The site on this MmcQ/YjbR family DNA-binding protein posed a problem of mixed chemistry. Built mostly from loops and strands, it set tryptophan, methionine and histidine side chains among lysines, arginines and asparagines, so a binder had to cover nonpolar surface while accommodating charged and polar neighbours. All structures here were computed, and every change in binding reflects how a model judged the predicted interface, with nothing measured.

Target sequence: MTRREFEKHILETYGIEPDFPWQDKSNAVFRHPLGKKWFALVMDIPKSRLGEKDESVVDVVNLKCPPSLVSSFCQDNGIYHAYHMNKANWISVVLADADEDEIKTLTDISFNLTIKKLAKNKIENENKGTL

Starting sequence of the 92-residue minibinder: MSEELIEHIKKIGIKHLELIKEVDPEKFEEYLEKMKKMKNPEDAFEVMDDIQDDFQIDEFYGQFLSMPPEEAAEVAFVVFKELAEYFEKLRQ

The predicted pose of the binder on its target:
Amino acid sequence: MTRREFEKHILETYGIEPDFPWQDKSNAVFRHPLGKKWFALVMDIPKSRLGEKDESVVDVVNLKCPPSLVSSFCQDNGIYHAYHMNKANWISVVLADADEDEIKTLTDISFNLTIKKLAKNKIENENKGTL
Amino acid sequence: MSEELIEHIKKIGIKHLELIKEVDPEKFEEYLEKMKKMKNPEDAFEVMDDIQDDFQIDEFYGQFLSMPPEEAAEVAFVVFKELAEYFEKLRQ
Repeated sequence: MTRREFEKHILETYGIEPDFPWQDKSNAVFRHPLGKKWFALVMDIPKSRLGEKDESVVDVVNLKCPPSLVSSFCQDNGIYHAYHMNKANWISVVLADADEDEIKTLTDISFNLTIKKLAKNKIENENKGTL
Repeated sequence: MSEELIEHIKKIGIKHLELIKEVDPEKFEEYLEKMKKMKNPEDAFEVMDDIQDDFQIDEFYGQFLSMPPEEAAEVAFVVFKELAEYFEKLRQ
């Protein structure tokens, strides 16, 4: 999917528009309206930054991921260990290369993981069963 | 790695950690301990992720986005070590 299609998906599914908290307009943050915690960071980077020999610029979304699933998802086409984020908790997904339904699923996982952090005191006493 | 850049980012870090200390002393101590325990540059991203989870400090995080991630990790590692030393000196 394209970056514009991803942004449209987020708007249609969650009602959230991209935020540009820095002067660089290429880095878009998607954050929860309450508490402002971000669940997606879109960057345009040379594909060589992901270990490929291709120098073409691609759109990557960084998404929060359960640590136990990171290695499994990174076996899938277009999904990499995190760029510029904590590799234990994040993955980098090439929007043009990854499966569209998987992108949507991973985005929803990240969205729900970041809600739990906003409600730490209410959720901390329960396991991860809220999903 | 520029000494001016490190000092600039350190000043931003001191500002925000002082604010965190005022509003949530327990989280401040947690971050300080994690900074002291870092063993490699990649550990700095874990500390930053923890702080970002709780406080959403775009000004601090934005200092690193223009760098390659390997450089960002090394700069953050140095900055966090110096922040930990700064605050440890204040409590002695």

The starting design met the target mainly through helices 3 and 4, the adjoining loops and the start of helix 5. Edits always refer to the binder. Each mutant was made from, and compared with, the best design so far, called the parent sequence.

K27R changed a helix 2 lysine that had no lasting contact with the target. The mutant was predicted to bind about as well as the parent sequence and was not kept. The arginine found no partner either, consistent with a conservative swap outside the interface.

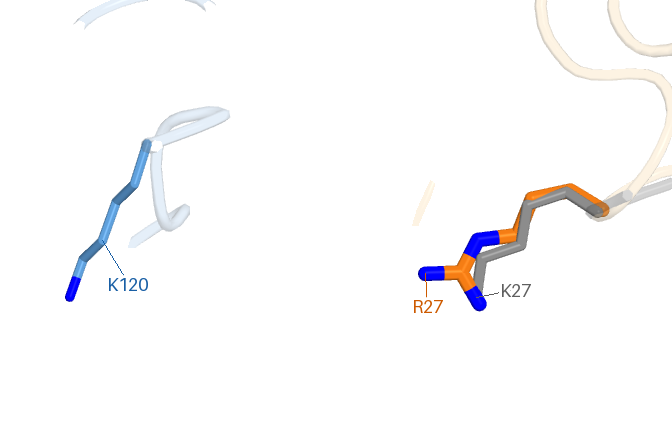
K27R near target Lys120, with the old side chain gray, the new one orange and the target's residues blue. Dashes in these pictures mark polar contacts in a single prediction; the text goes by what most predictions agree on, which may be fewer bonds.

E70L replaced a helix 5 glutamate, also without a steady target contact. Predicted binding was far worse, and the edit was dropped. The mutant could not be placed on the target with confidence, a result the contacts did not explain.

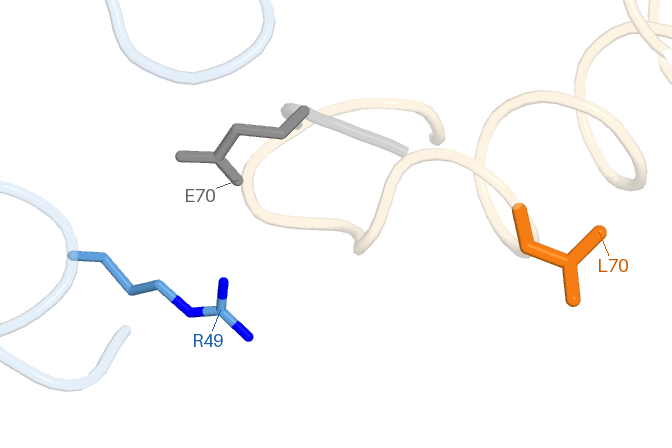
E70L laid onto the earlier design's pose, with target Arg49.

Q56W/M67R/E70D altered that glutamate along with two loop residues: Gln56, which lay against target Lys36 and Lys37, and Met67, whose backbone hydrogen-bonded to target His84. This mutant was expected to be a much weaker binder and was discarded. No reliable complex emerged. A bulky indole or an added positive charge might have fitted poorly on this basic surface, but the edits could not be separated.

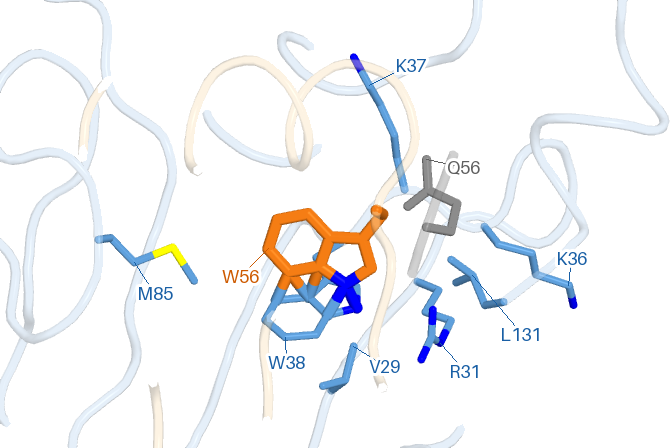
Q56W, with target residues including Arg31, Lys36, Lys37 and Trp38.

V23K/D54E/Y61F combined two positions without steady contacts, in helices 1 and 3, with Tyr61 in helix 4. That tyrosine packed against target Trp22, Trp38 and Met85 and hydrogen-bonded to the His84 backbone. The mutant was predicted to bind better and became the parent sequence. Phe61 gave up the hydrogen bond, kept the packing and also reached target Leu41, while binder Lys23 and Glu54 remained unengaged. A plain aromatic ring plausibly suited this nonpolar patch, although the gain belonged to the three edits together.

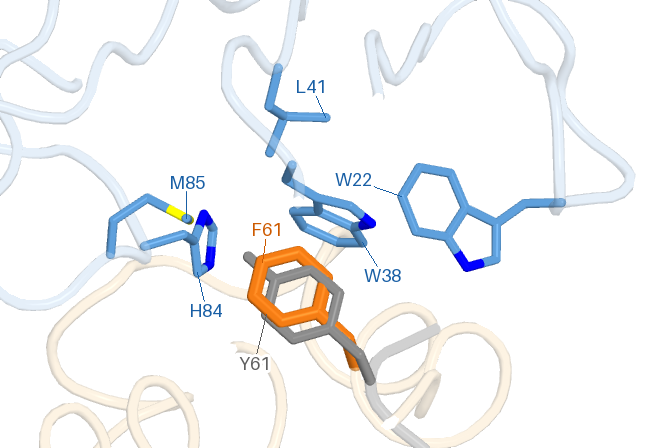
Y61F among target Trp22, Trp38, Leu41, His84 and Met85.

F55Y added a hydroxyl to a helix 3 phenylalanine that did not engage the target. Predicted binding stayed about level, so the parent sequence stood. The tyrosine likewise made no steady contact, which probably left the hydroxyl nothing to contribute.

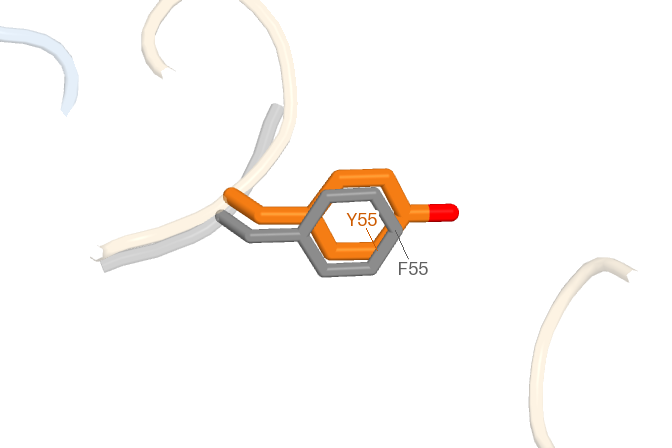
F55Y, with no target residue close enough to be drawn.

In E46Q/D58S/P68E, Glu46 of helix 3 had rested on target Asn86, and the loop residue Pro68 had grazed target Arg49 and His84. Asp58 of helix 4 had packed on target Pro21, bonded through its backbone to Trp22 and formed a salt bridge with Arg31, despite the like charge of Asp19 nearby. The mutant was expected to be a weaker binder and was set aside. Gln46 gained a hydrogen bond to target Asn86 as binder Asp49 lost its own, and Glu68 paired with target Arg49. Ser58 kept the packing and backbone bond and escaped the repulsion, but gave up the Arg31 salt bridge, which may have been worth more than the new contacts.

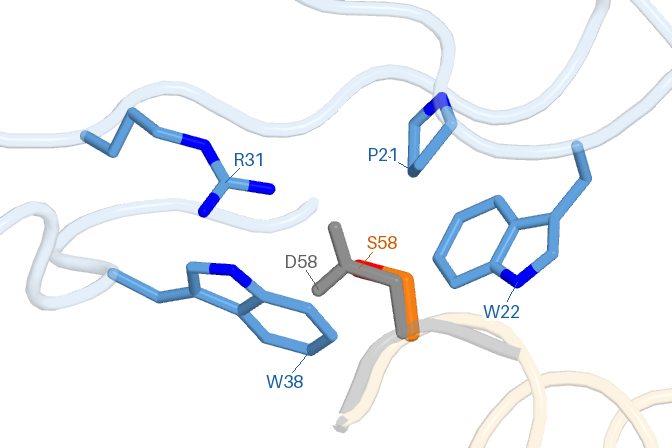
D58S beside target Pro21, Trp22, Arg31 and Trp38.

F45H/G62E/M67Q changed Phe45, which packed from helix 3 onto target His84 and Met85, Gly62, which brushed target Trp22 from helix 4, and Met67, with its backbone bond to target His84. Binding was predicted to be far worse, and the mutant was abandoned. Its position on the target was uncertain. All three replacements were more polar, which may have undermined packing at the interface or within the binder.

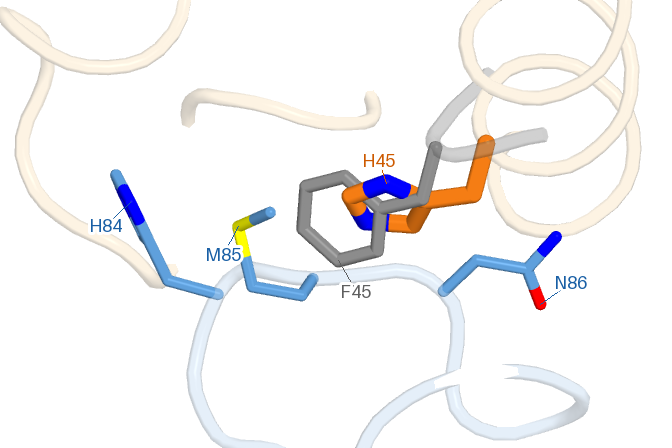
F45H next to target His84, Met85 and Asn86.

L65S shortened a helix 4 leucine that leaned on target Trp22 and Asn27. This single edit was expected to give a much weaker binder and was not retained. No trustworthy pose was found, perhaps because serine was too small to fill the space beside the tryptophan.

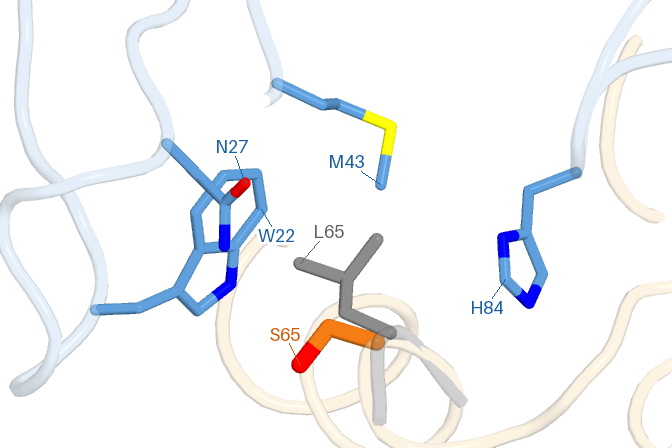
L65S laid onto the earlier design's pose, with target Trp22, Asn27, Met43 and His84.

E46F put an aromatic ring where the glutamate had touched target Asn86. The mutant was predicted to bind about the same, leaving the parent sequence in place. Phe46 packed on target Asn86 and Ala88, and binder Phe45 now reached Asn86 too. Binder Asp49, however, lost its packing on Asn86 and its hydrogen bond to target Asn89, so gains and losses may have cancelled.

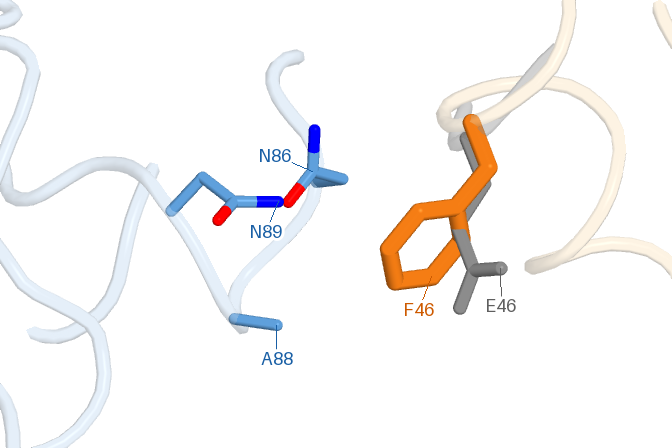
E46F beside target Asn86, Ala88 and Asn89.

E46V/D49S/F64H changed the same glutamate, the helix 4 residue Phe64, which only skimmed target His84, and Asp49 in helix 3, which hydrogen-bonded to target Asn86, Asn89 and Trp90. A much weaker binder was predicted, and the edits were dropped. The binder adopted a different pose, with Val46 on target Met85 and Asn86, Ser49 on Met85, and its His64 out of steady contact. Losing the carboxylate's hydrogen bonds was a plausible cause, though not one tested alone.

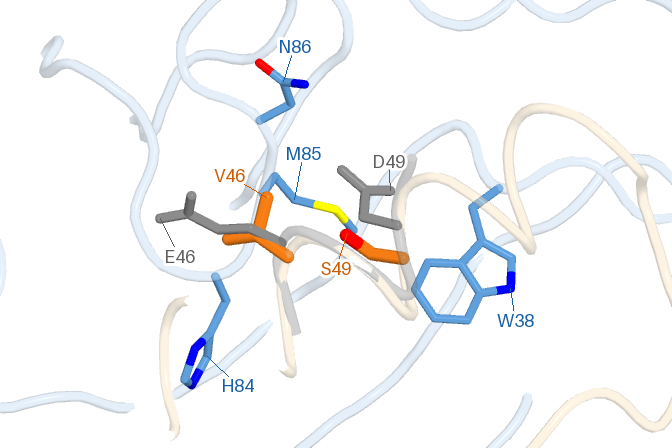
D49S and E46V, with the old binder laid onto the new pose, near target Trp38, His84, Met85 and Asn86.

K27E/E59W/P69L involved the unengaged binder Lys27, Glu59 of helix 4, which lightly touched target Trp22, and Pro69, which sat on target Tyr83 and His84 at the start of helix 5. The mutant was predicted to bind far worse and went no further. Without a dependable pose, the loss could not be traced to any one edit.

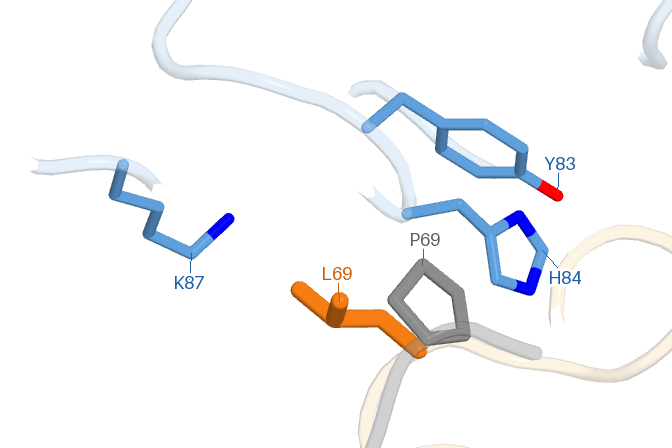
P69L laid onto the earlier design's pose, with target Tyr83, His84 and Lys87.

P69D changed only that proline, again the one resting on target Tyr83 and His84. The mutant was expected to be a stronger binder and took over as the parent sequence. Asp69 still packed on Tyr83, and added a hydrogen bond to the His84 backbone and a salt bridge to target Lys87. Binder Glu42 also paired with Lys87, and the Met67 backbone bonded to Tyr83, although binder Asp49 lost its hydrogen bond to target Asn86. The carboxylate probably helped by satisfying polar groups that proline could not, and aspartate also generally suits the first turn of a helix.

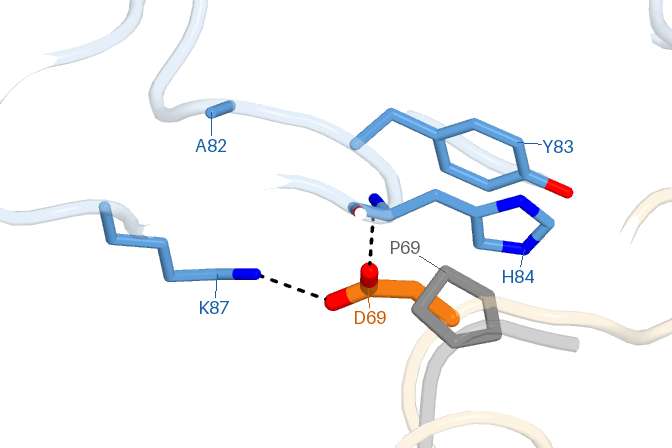
P69D with target Ala82, Tyr83, His84 and Lys87.

E46A/S66F/P68L altered Glu46, still on target Asn86, and two loop residues facing target Arg49: Ser66, which bonded to it through the backbone, and Pro68, which packed against it. Predicted binding became far worse, so the parent sequence was retained. The complex could not be modelled convincingly. Large hydrophobic side chains may have disturbed the loop, but their effect was entangled with that of the alanine.

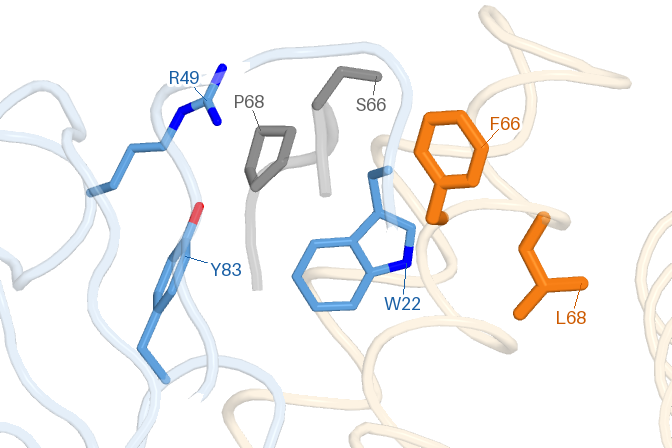
S66F and P68L laid onto the earlier design's pose, with target Trp22, Arg49 and Tyr83.

D49Y/F61N/P68S replaced Asp49, which contacted target Asn86 and Trp90, Phe61, which sat among target Trp22, Trp38, Leu41 and Met85, and Pro68, which lay on target Arg49. The result was expected to be a much weaker binder and was rejected. The pose shifted. Tyr49 packed along target His84 to Asn86 and bonded to the backbone there, but Asn61 touched only Trp38, and Ser68 made only glancing contacts. Binder Glu42 let go of target Lys87, and binder Phe45 of His84. Vacating the nonpolar patch probably contributed, and new contacts elsewhere evidently did not compensate.

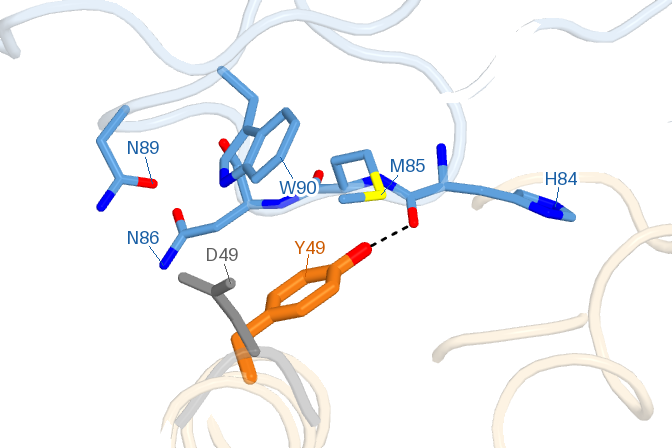
D49Y near target His84, Met85, Asn86, Asn89 and Trp90.

E54Q/F61Y/L65N changed Glu54, which was at the fringe of target Asn121, Phe61 in its nonpolar patch, and Leu65 on target Trp22 and Asn27. The mutant was predicted to bind about as well as the parent sequence, which stayed. Tyr61 regained the bond to the target His84 backbone but no longer packed on Trp22, while Gln54 and Asn65 touched the target only lightly. Binder Asp49 traded its bond to target Trp90 for one to the Asn86 backbone. In this setting leucine was dispensable at position 65, possibly because asparagine retained more of its bulk than serine had, or because the tyrosine compensated.

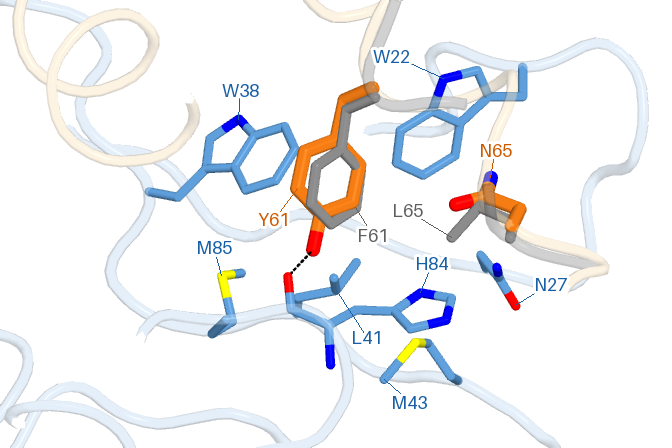
F61Y and L65N, with target residues including Trp22, Asn27, Trp38, His84 and Met85.

Q56G removed the loop side chain that packed on target Lys36. Predicted binding was essentially unchanged, and the mutant was not adopted. Glycine hardly reached the lysine, suggesting that the glutamine's contact had been worth little.

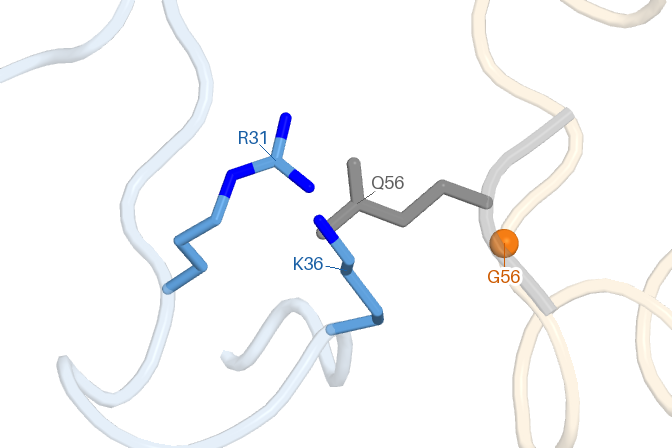
Q56G near target Arg31 and Lys36.

I9V/Q56G/E70K removed the same contact with target Lys36 and also changed Ile9 in helix 1 and Glu70 in helix 5, neither in steady contact. This mutant was predicted to bind better and became the parent sequence. None of the new residues engaged the target steadily, although binder Phe61 now packed on target His84 as well. Since Q56G alone had been neutral, the gain presumably needed at least one of the other edits, by a route the contacts did not reveal.

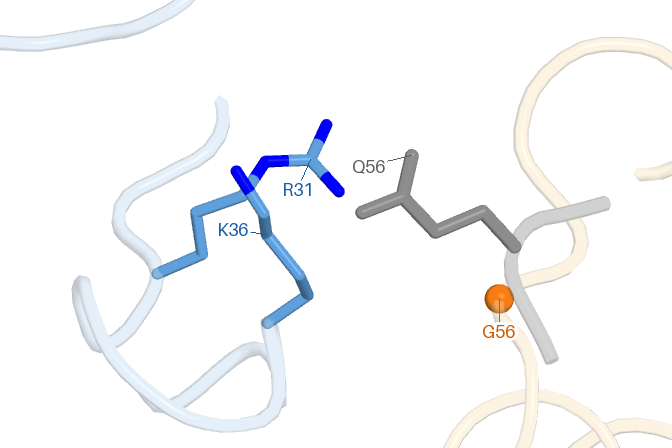
Q56G in the triple mutant, with target Arg31 and Lys36.

E42S/F45L/S66L replaced Glu42, the helix 3 partner of target Lys87, Phe45, which covered target His84 and Met85, and Ser66, whose backbone bonded to target Arg49. The mutant was expected to be a far weaker binder and was discarded. Ser42 lost the salt bridge, and Leu45 and Leu66 only brushed the target. Binder Asp69 gained packing on target His84 while Phe61 lost it. The loss likely reflected some combination of these loosened contacts.

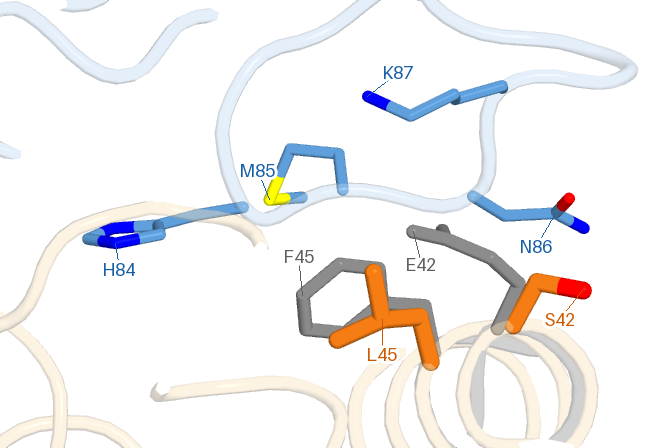
F45L and E42S with target His84, Met85, Asn86 and Lys87.

The best design overall carried I9V/V23K/D54E/Q56G/Y61F/P69D/E70K. It was predicted to bind far better than the starting design, with a confidently modelled interface.

Final sequence: MSEELIEHVKKIGIKHLELIKEKDPEKFEEYLEKMKKMKNPEDAFEVMDDIQDEFGIDEFFGQFLSMPDKEAAEVAFVVFKELAEYFEKLRQ

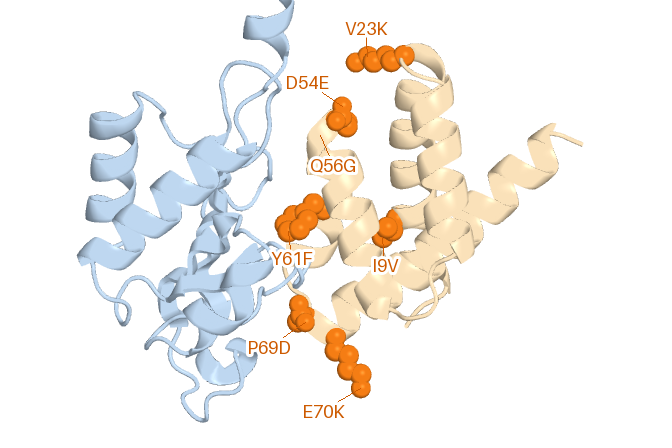
The final complex, with the target pale blue, the binder pale orange and side chains that differ from the start as orange spheres.

For this target, the predictions favored aromatic packing bordered by well-placed carboxylates. Binder position 61 suited an aromatic ring against target Trp22, Trp38, Leu41 and Met85, with phenylalanine carried forward and tyrosine also workable. Phe45 covered target His84 and Met85, and Leu65 lay on Trp22. Around them, binder Asp69 and Glu42 paired with target Lys87, Asp58 with Arg31 and Asp53 with Lys64, while binder Asp49 hydrogen-bonded to target Asn89 and Trp90. Of these acids, only Asp69 had its benefit shown by a single edit. The binder loop from Ser66 to Pro68 supplied backbone bonds and packing to target Arg49, Tyr83 and His84.

The predictions disfavored serine at binder position 65 and leucine at 70, each on its own. They also went against combinations that replaced Phe45, Asp49 or Asp58, removed the ring at 61, or altered residues 66 to 68. Position 46 tolerated phenylalanine and position 56 needed no side chain, but adding contacts did not by itself improve predicted binding, and lacking them did not make a position safe to change.